# Designing a nanobody against a cytoplasmic protein of the PVC group

The target was a cytoplasmic protein from the PVC group, or possibly one domain of it.

Target sequence: MSEENTLENIKIDGSNLWKEENFTDLQVGSIRKMTPIKLDGTEDEMRTATYSATTNIMTPNGALPISGEIEATNLEEAVENFSDAINAAVKKLQEDMIKMQQEQANKIVTPEELRGGKNDIII

Starting nanobody, numbered sequentially rather than by an antibody scheme: QVQLQESGGGLVQPGGSLRLSCAASGSILSIFFLGWYRQPPGKQREWVATITNDGSTYYADSVKGRFAISRDNAKNTVYLQMNDLKPEDTAVYYCNAIGINSLSWGQGTQVTVSS

The two are predicted to dock like this:
Amino acid sequence: MSEENTLENIKIDGSNLWKEENFTDLQVGSIRKMTPIKLDGTEDEMRTATYSATTNIMTPNGALPISGEIEATNLEEAVENFSDAINAAVKKLQEDMIKMQQEQANKIVTPEELRGGKNDIII
Amino acid sequence: QVQLQESGGGLVQPGGSLRLSCAASGSILSIFFLGWYRQPPGKQREWVATITNDGSTYYADSVKGRFAISRDNAKNTVYLQMNDLKPEDTAVYYCNAIGINSLSWGQGTQVTVSS
């Protein structure tokens, strides 16, 4: 198999195109709208647009990106439901974040971790 | 933006108790986690306890059973009850608030445990 064949396996799927739009209030976060698109650039009415909420939570070890799907059929509903989507996303991560916090607090430092310079995640 | 102020630190004998308070001012609507951290002399800051929006509490093993974190939403205050204090609990204690695009720390309160 040639290297040229490897590059040819990296192809964008023209039958599964989406237009991405990002709407932000420059404070709390962003709403990403994904609109299904046909190859001629028009909306694909056979597929449904989706909305997702994105933001960061700021931990002592840096920003942790948070995203979640918003139940919405238009941007107005997406704005109204933004908070619910973020709260649900944070709740899903809560146990994982606390587990990481507990593991860092109880950690016996290993040679790999000493060399890695790994940042502790502290809630 | 949330501002945090700790109080209640001081000098105490081994086996004694202290209650730290952390008063929050400003909006707390986007705060998901409130917690206590401490920095012992010459050491890095370490996690002590966390309380979540749903009231769940979590502790470092070194303080489990001796410390209790709580919050009073009416007063916008989080507390750390410290019992059976030991010399190794000596540190500057910081409260923090973790939220959307927001990490706030208090200025710290000194706790010293010695004879």

All structures and binding effects here are model predictions, and experiments might show something different.

## D54W

D54W, in the nanobody's CDR2, gave a predicted gain over the starting design. The aspartate had only grazed target K91 and Q94, whereas the tryptophan lay against N87, V90, K91 and Q94 along a target helix. A broad indole ring can cover both a valine and the aliphatic stems of polar side chains, which probably outweighed the loss of packing between binder T52 and target Q94. This mutant became the current lead.

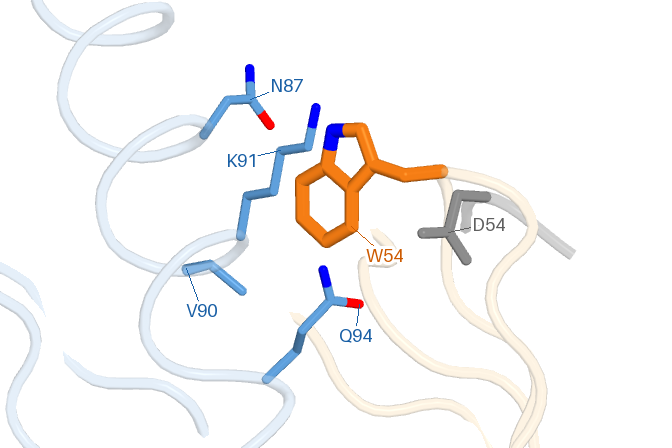
D54W beside target N87, V90, K91 and Q94, with the old side chain in gray, the new one in orange and target residues in blue. Each close-up shows one of several predicted models, with close polar atoms joined by dashes; the text follows the consensus of the predictions, so the two can differ.

## Y59L

The CDR2 change Y59L was predicted to be neutral. The tyrosine had made only marginal contact with target Q102, and the leucine had no persistent partner on the target. The ring apparently contributed little, so there was little to lose. The current lead kept Y59.

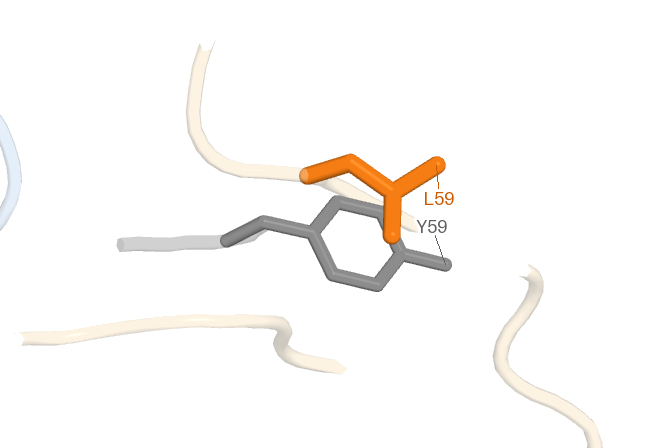
Y59L, with no target residue near enough to be drawn.

## F33M

A large predicted loss followed F33M in CDR1. The phenylalanine had rested on V90, Q94 and M97 of the target helix. Methionine kept Q94 but exchanged the others for target I98 and I123. New contacts in CDR3, including a hydrogen bond from binder N101 to target T55, did not compensate. A flexible chain probably filled this hydrophobic site less well than a flat, rigid ring, and F33 stayed.

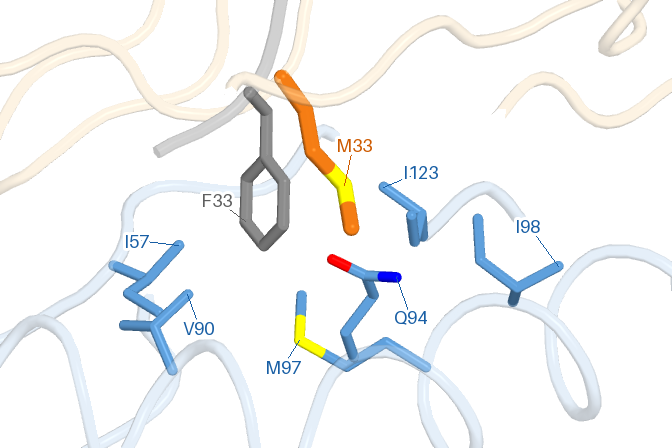
F33M among target I57, V90, Q94, M97, I98 and I123.

## S102G

S102G, in CDR3, was predicted to weaken binding greatly and was dropped. Serine and glycine both merely brushed target M58, but the neighboring binder N101 lost its hydrogen bond to the backbone of target V28. Glycine allows many more backbone conformations than other residues, so it may have loosened the loop that positioned N101.

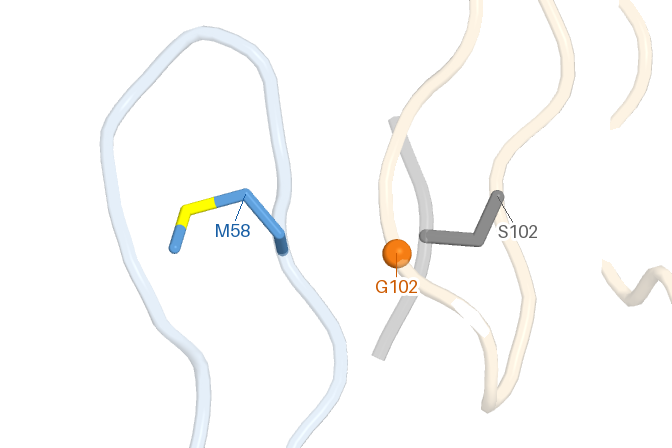
S102G near target M58.

## W54S/N101I

The double mutant W54S/N101I, altering CDR2 and CDR3, was far inferior by the score. Serine gave up all of the tryptophan's packing on the target helix. At binder position 101, isoleucine could not form the asparagine's hydrogen bonds to the backbone of target Q27 and V28. It packed against target V28 and N56 instead, and kept the main-chain hydrogen bond with N56. Either change could have been costly, and this mutant could not apportion the loss. Neither was retained.

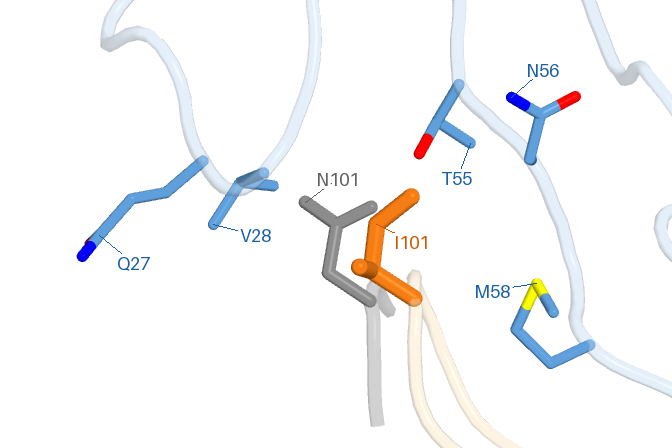
The N101I change with target Q27, V28, T55, N56 and M58.

## Y59D/S102T

Y59D/S102T left predicted binding about where it was. Aspartate at binder position 59, like leucine before it, made no lasting target contact. Threonine at 102 skimmed target M58 much as serine had, and unlike glycine it would still restrain the backbone. Both changes seemed to be tolerated, although opposing effects could not be excluded. The current lead was unchanged.

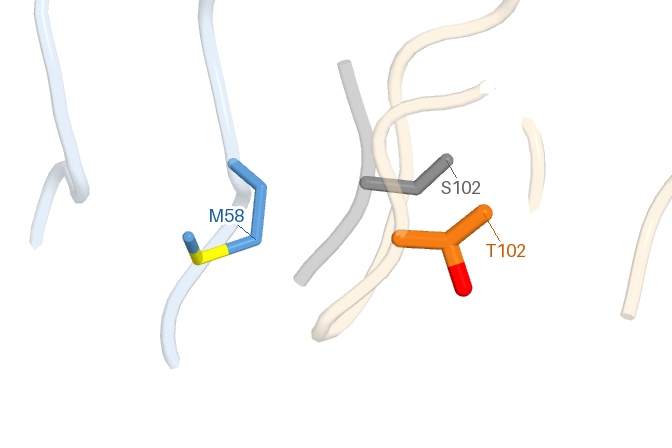
The S102T change near target M58.

## W54T

On its own, W54T was predicted to be strongly deleterious. Threonine did not stay in contact with the target, leaving N87, V90, K91 and Q94 without the indole's cover, and binder I98 also came away from target P60. Together with the aspartate and serine results, this suggested that a short polar side chain could not span the distance to the helix. W54 was kept.

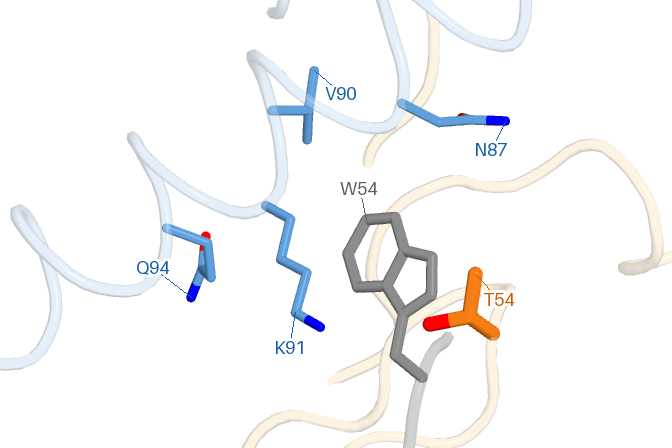
W54T with target N87, V90, K91 and Q94.

## Y58M

Y58M, in CDR2, was predicted to strengthen binding. The tyrosine had packed only on target I98, while the methionine reached target M97, I98 and Q101. Binder T52 also regained its contact with target Q94, and the backbone of binder Y59 formed a hydrogen bond to target Q101. A slimmer, flexible side chain may have let CDR2 settle closer to the helix, so the exchange of ring for methionine that had been costly at position 33 suited this site. The mutant, carrying D54W/Y58M, became the current lead.

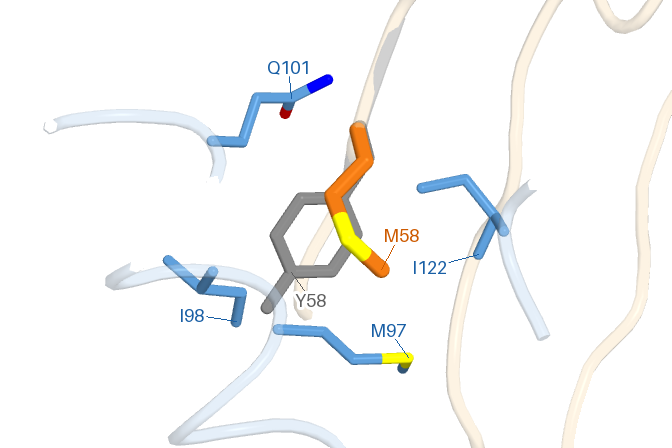
Y58M with target M97, I98, Q101 and I122, the old binder laid onto the new pose.

## L103F

The CDR3 change L103F brought a large predicted loss. Leucine had packed on target M58 and P60, where a strand runs into a loop. Phenylalanine kept these and added target T59, which binder I98 now touched as well. The contacts therefore did not explain the loss, though the ring may have been an awkward shape for the site. L103 remained.

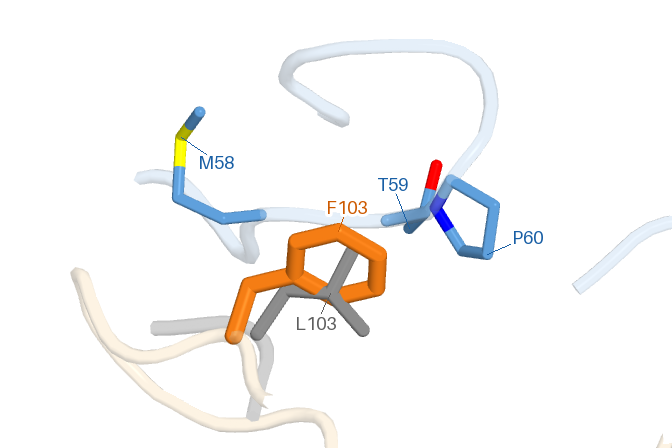
L103F against target M58, T59 and P60.

## F33Y

By the score, F33Y was far inferior to the current lead. Here the phenylalanine had packed on target I57, V90, Q94, M97 and I123. Tyrosine made a hydrogen bond to Q94 but kept its packing only on I123. In CDR2, binder M58 lost target I98 and Q101, and the backbone hydrogen bond from binder Y59 disappeared. Accommodating a hydroxyl in a largely nonpolar site probably displaced the ring and disturbed the adjacent loop. The change was discarded.

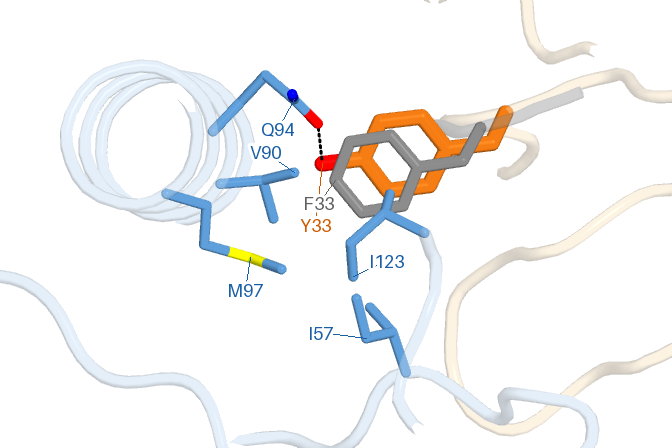
F33Y among target I57, V90, Q94, M97 and I123.

## I98A

Shortening a CDR3 side chain with I98A produced no clear predicted gain or loss. The isoleucine had contacted target I57 and P60, and the alanine touched target T59 instead. Binder N96 picked up target P60 and binder L103 picked up T59, while binder F33 lost target Q94. Nearby residues may have made up for the missing bulk. The current lead retained its isoleucine.

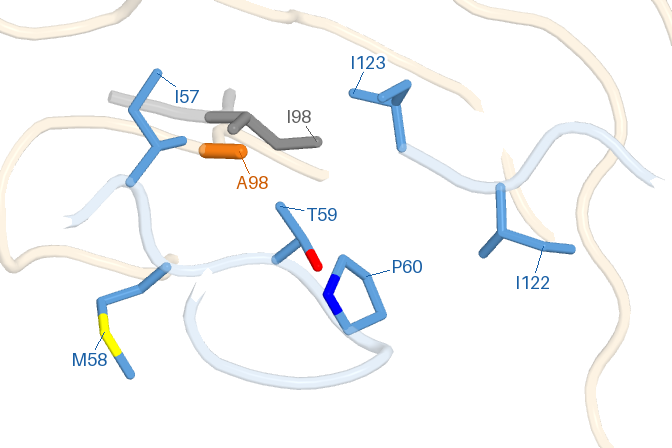
Binder I98A with target I57, M58, T59, P60, I122 and I123.

## L103I

L103I was predicted to weaken binding, though less than L103F had. Isoleucine also kept target M58 and P60 and added T59, so again no lost contact accounted for the result. Since both a larger residue and an isomer of leucine fared worse, the site probably depended on side-chain shape as well as hydrophobicity. Leucine stayed.

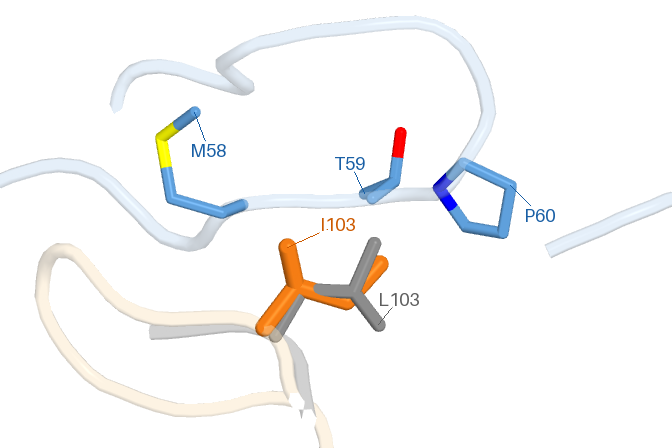
L103I against target M58, T59 and P60.

## N101L

N101L was predicted to be deleterious and was not adopted. Leucine resembles asparagine in size but has no amide, so the hydrogen bonds to the backbone of target Q27 and V28 gave way to packing on V28 and N56. The main-chain bond with target N56 survived. Binder I100 lost target T55, while binder I98 gained target T59. In this background, nonpolar packing apparently did not fully replace the polar contacts and the support for I100.

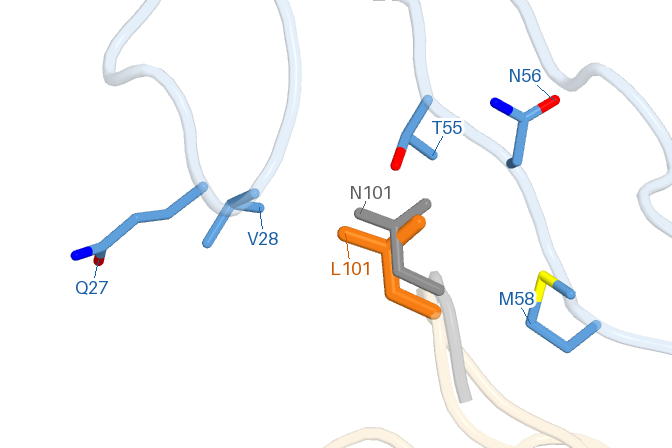
N101L with target Q27, V28, T55, N56 and M58.

## F32I/I100L

Combining F32I in CDR1 with I100L in CDR3 led to a large predicted loss. Isoleucine at 32 kept target I57 and V90 but no longer reached I86. Leucine at 100 took up target I86 while keeping V28 and T55. Elsewhere, binder I98 lost target I57, and binder N101 gained a hydrogen bond to target N56. The hydrophobic cluster between the target's strand and helix may have fitted less well after this rearrangement, but neither change was tested alone. Both were dropped.

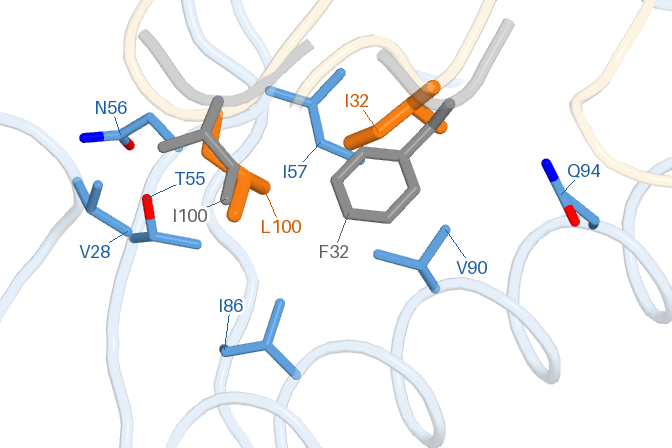
F32I and I100L with target V28, T55, N56, I57, I86, V90 and Q94.

## G99P

G99P, in CDR3, was predicted to weaken binding severely. The glycine had formed a main-chain hydrogen bond with target M58. With proline, the nanobody could not be placed on the target with confidence, so no new contacts could be read. Proline lacks a backbone NH and sharply restricts backbone angles, and either property could have disrupted pairing with the target strand. G99 was preserved.

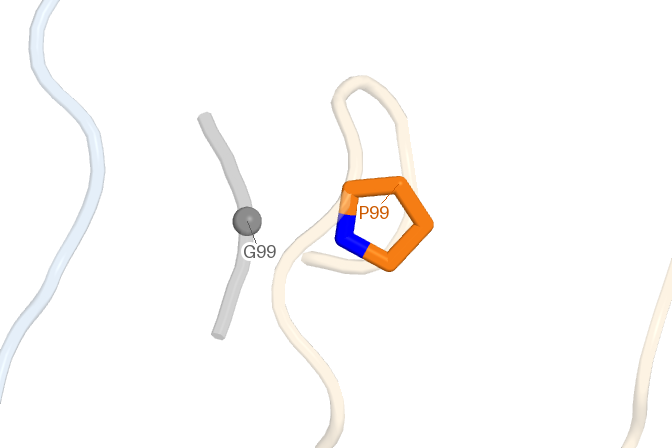
G99P, shown without target residues because none lay close enough.

## S102D

S102D was inferior by the score, and the serine was kept. Aspartate, too, had only a glancing contact with target M58. The differences lay elsewhere: binder M58 exchanged target Q101 for Q94, and binder I98 gained target T59. The negative charge may have altered the loop or the overall pose, but the local contacts offered no clear explanation.

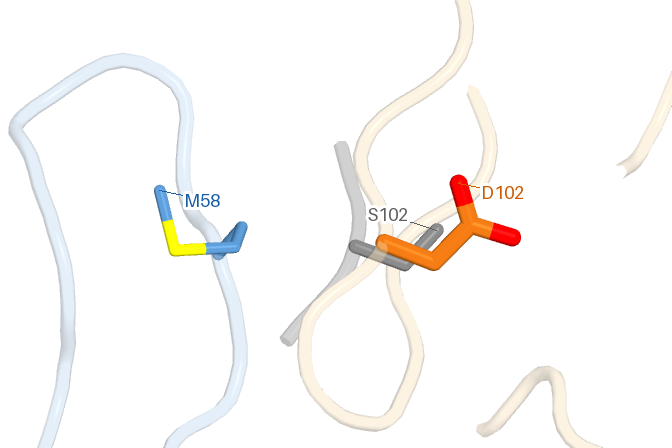
S102D near target M58.

## F32Y/S102W

F32Y/S102W was predicted to be beneficial. The phenylalanine at 32 had packed on target I57, I86 and V90. Tyrosine kept V90, packed against and hydrogen-bonded to N87, and made a hydrogen bond through its backbone to Q94. Unlike at position 33, a polar group here seemed compatible with a good fit, perhaps because target N87 offered a partner beside the hydrophobic patch.

Tryptophan at 102 still only brushed target M58, and binder I100 lost target V28. The visible new interactions belonged to Y32, but W102 could have acted through loop conformation, so the gain could be credited only to the pair. Both changes joined the current lead.

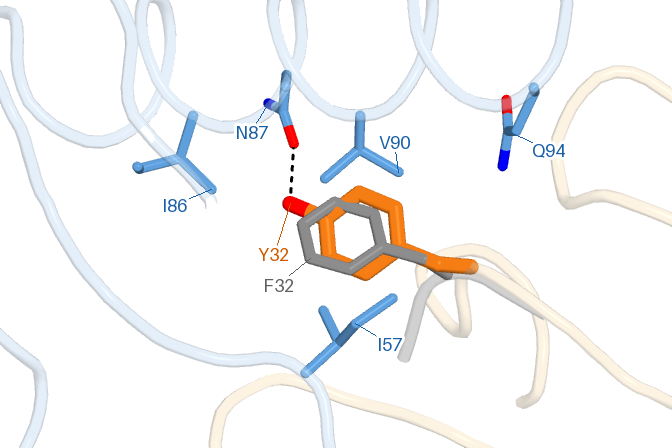
The F32Y change with target I57, I86, N87, V90 and Q94.

## N101L in the Y32/W102 background

This time N101L was predicted to be neutral. The local exchange was the same as before: hydrogen bonds to the backbone of target Q27 and V28 were replaced by packing on V28 and N56, with the main-chain bond to N56 intact. Binder I100, however, did not lose target T55, which might explain the milder result. The value of the asparagine thus appeared to depend on its surroundings. N101 remained in the current lead.

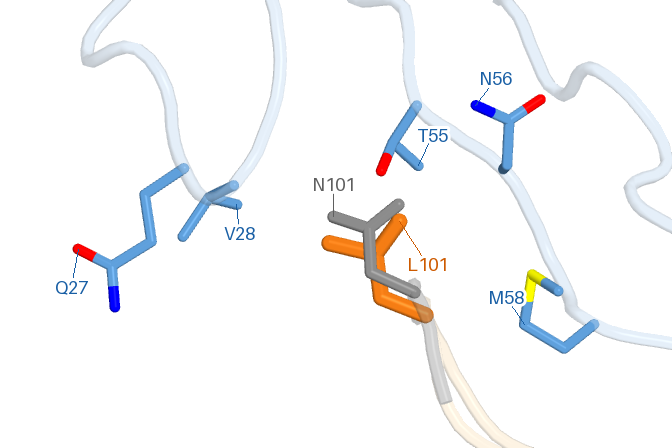
N101L in the Y32/W102 background, with target Q27, V28, T55, N56 and M58.

## Y59W

Y59W made no appreciable difference to predicted binding and was not carried forward. Tryptophan kept the backbone hydrogen bond to target Q101 and added packing on that residue, while binder W47 gained target I121. A main-chain bond can be made by many residue types, and the neutral results with leucine, aspartate and tryptophan suggested that this side chain mattered little.

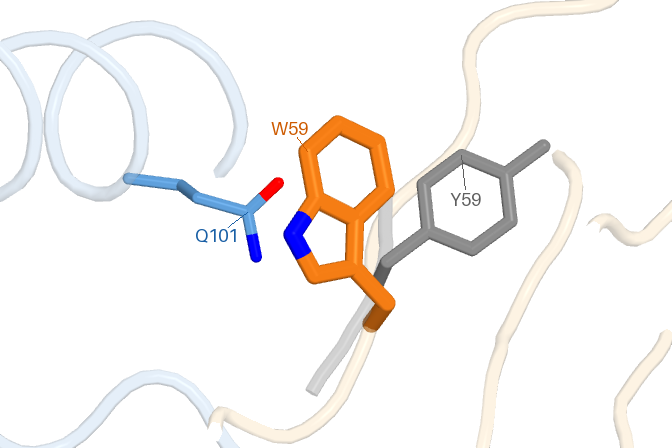
Y59W beside target Q101.

## The final design and what this target wants

The best design carried F32Y/D54W/Y58M/S102W. It was far superior to the starting nanobody by the score, and its interface was predicted with confidence.

Final sequence: QVQLQESGGGLVQPGGSLRLSCAASGSILSIYFLGWYRQPPGKQREWVATITNWGSTMYADSVKGRFAISRDNAKNTVYLQMNDLKPEDTAVYYCNAIGINWLSWGQGTQVTVSS

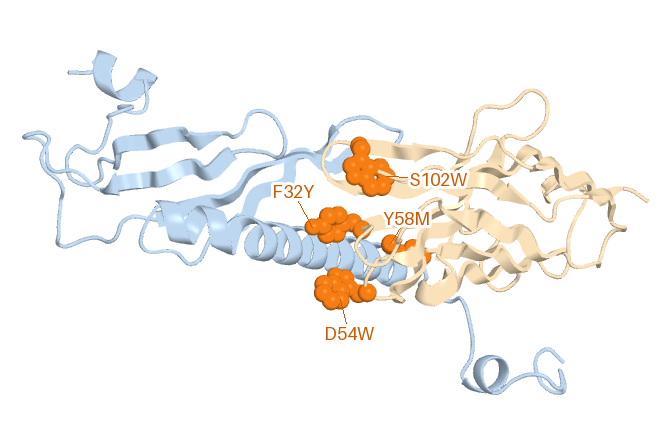
The final complex, with the target in pale blue, the binder in pale orange and the side chains that differ from the start as orange spheres.

Along the target helix, the predictions favored close packing from CDR1 and CDR2. Binder position 33 did best with phenylalanine, which in the final model lay on target I57, Q94 and M97. Position 54 favored a large aromatic residue, although its packing had narrowed to target K91 by the end. Position 58 favored a flexible methionine across target M97, I98 and Q101. Tyrosine at 32, hydrogen-bonded to target N87, was favored in combination with W102, and binder T52 and N53 added contacts to target Q94.

At the target strand and its neighboring loops, the predictions favored preserving the CDR3 backbone, with glycine at binder position 99 and the main-chain bond from position 101 to target N56. Asparagine at 101 was never improved on, though leucine matched it in the final background. Leucine at 103 best suited target M58, and framework Y37 and W105 covered target P60. Binder position 59 tolerated varied side chains, and position 98 tolerated alanine.

The predictions argued against methionine or tyrosine at binder position 33, short polar residues at 54, proline at 99, glycine or aspartate at 102, phenylalanine or isoleucine at 103, and the F32I/I100L pair. Added contacts alone did not guarantee a predicted gain, and the modelled interface appeared to reward side chains that fitted their own site without unsettling their neighbors.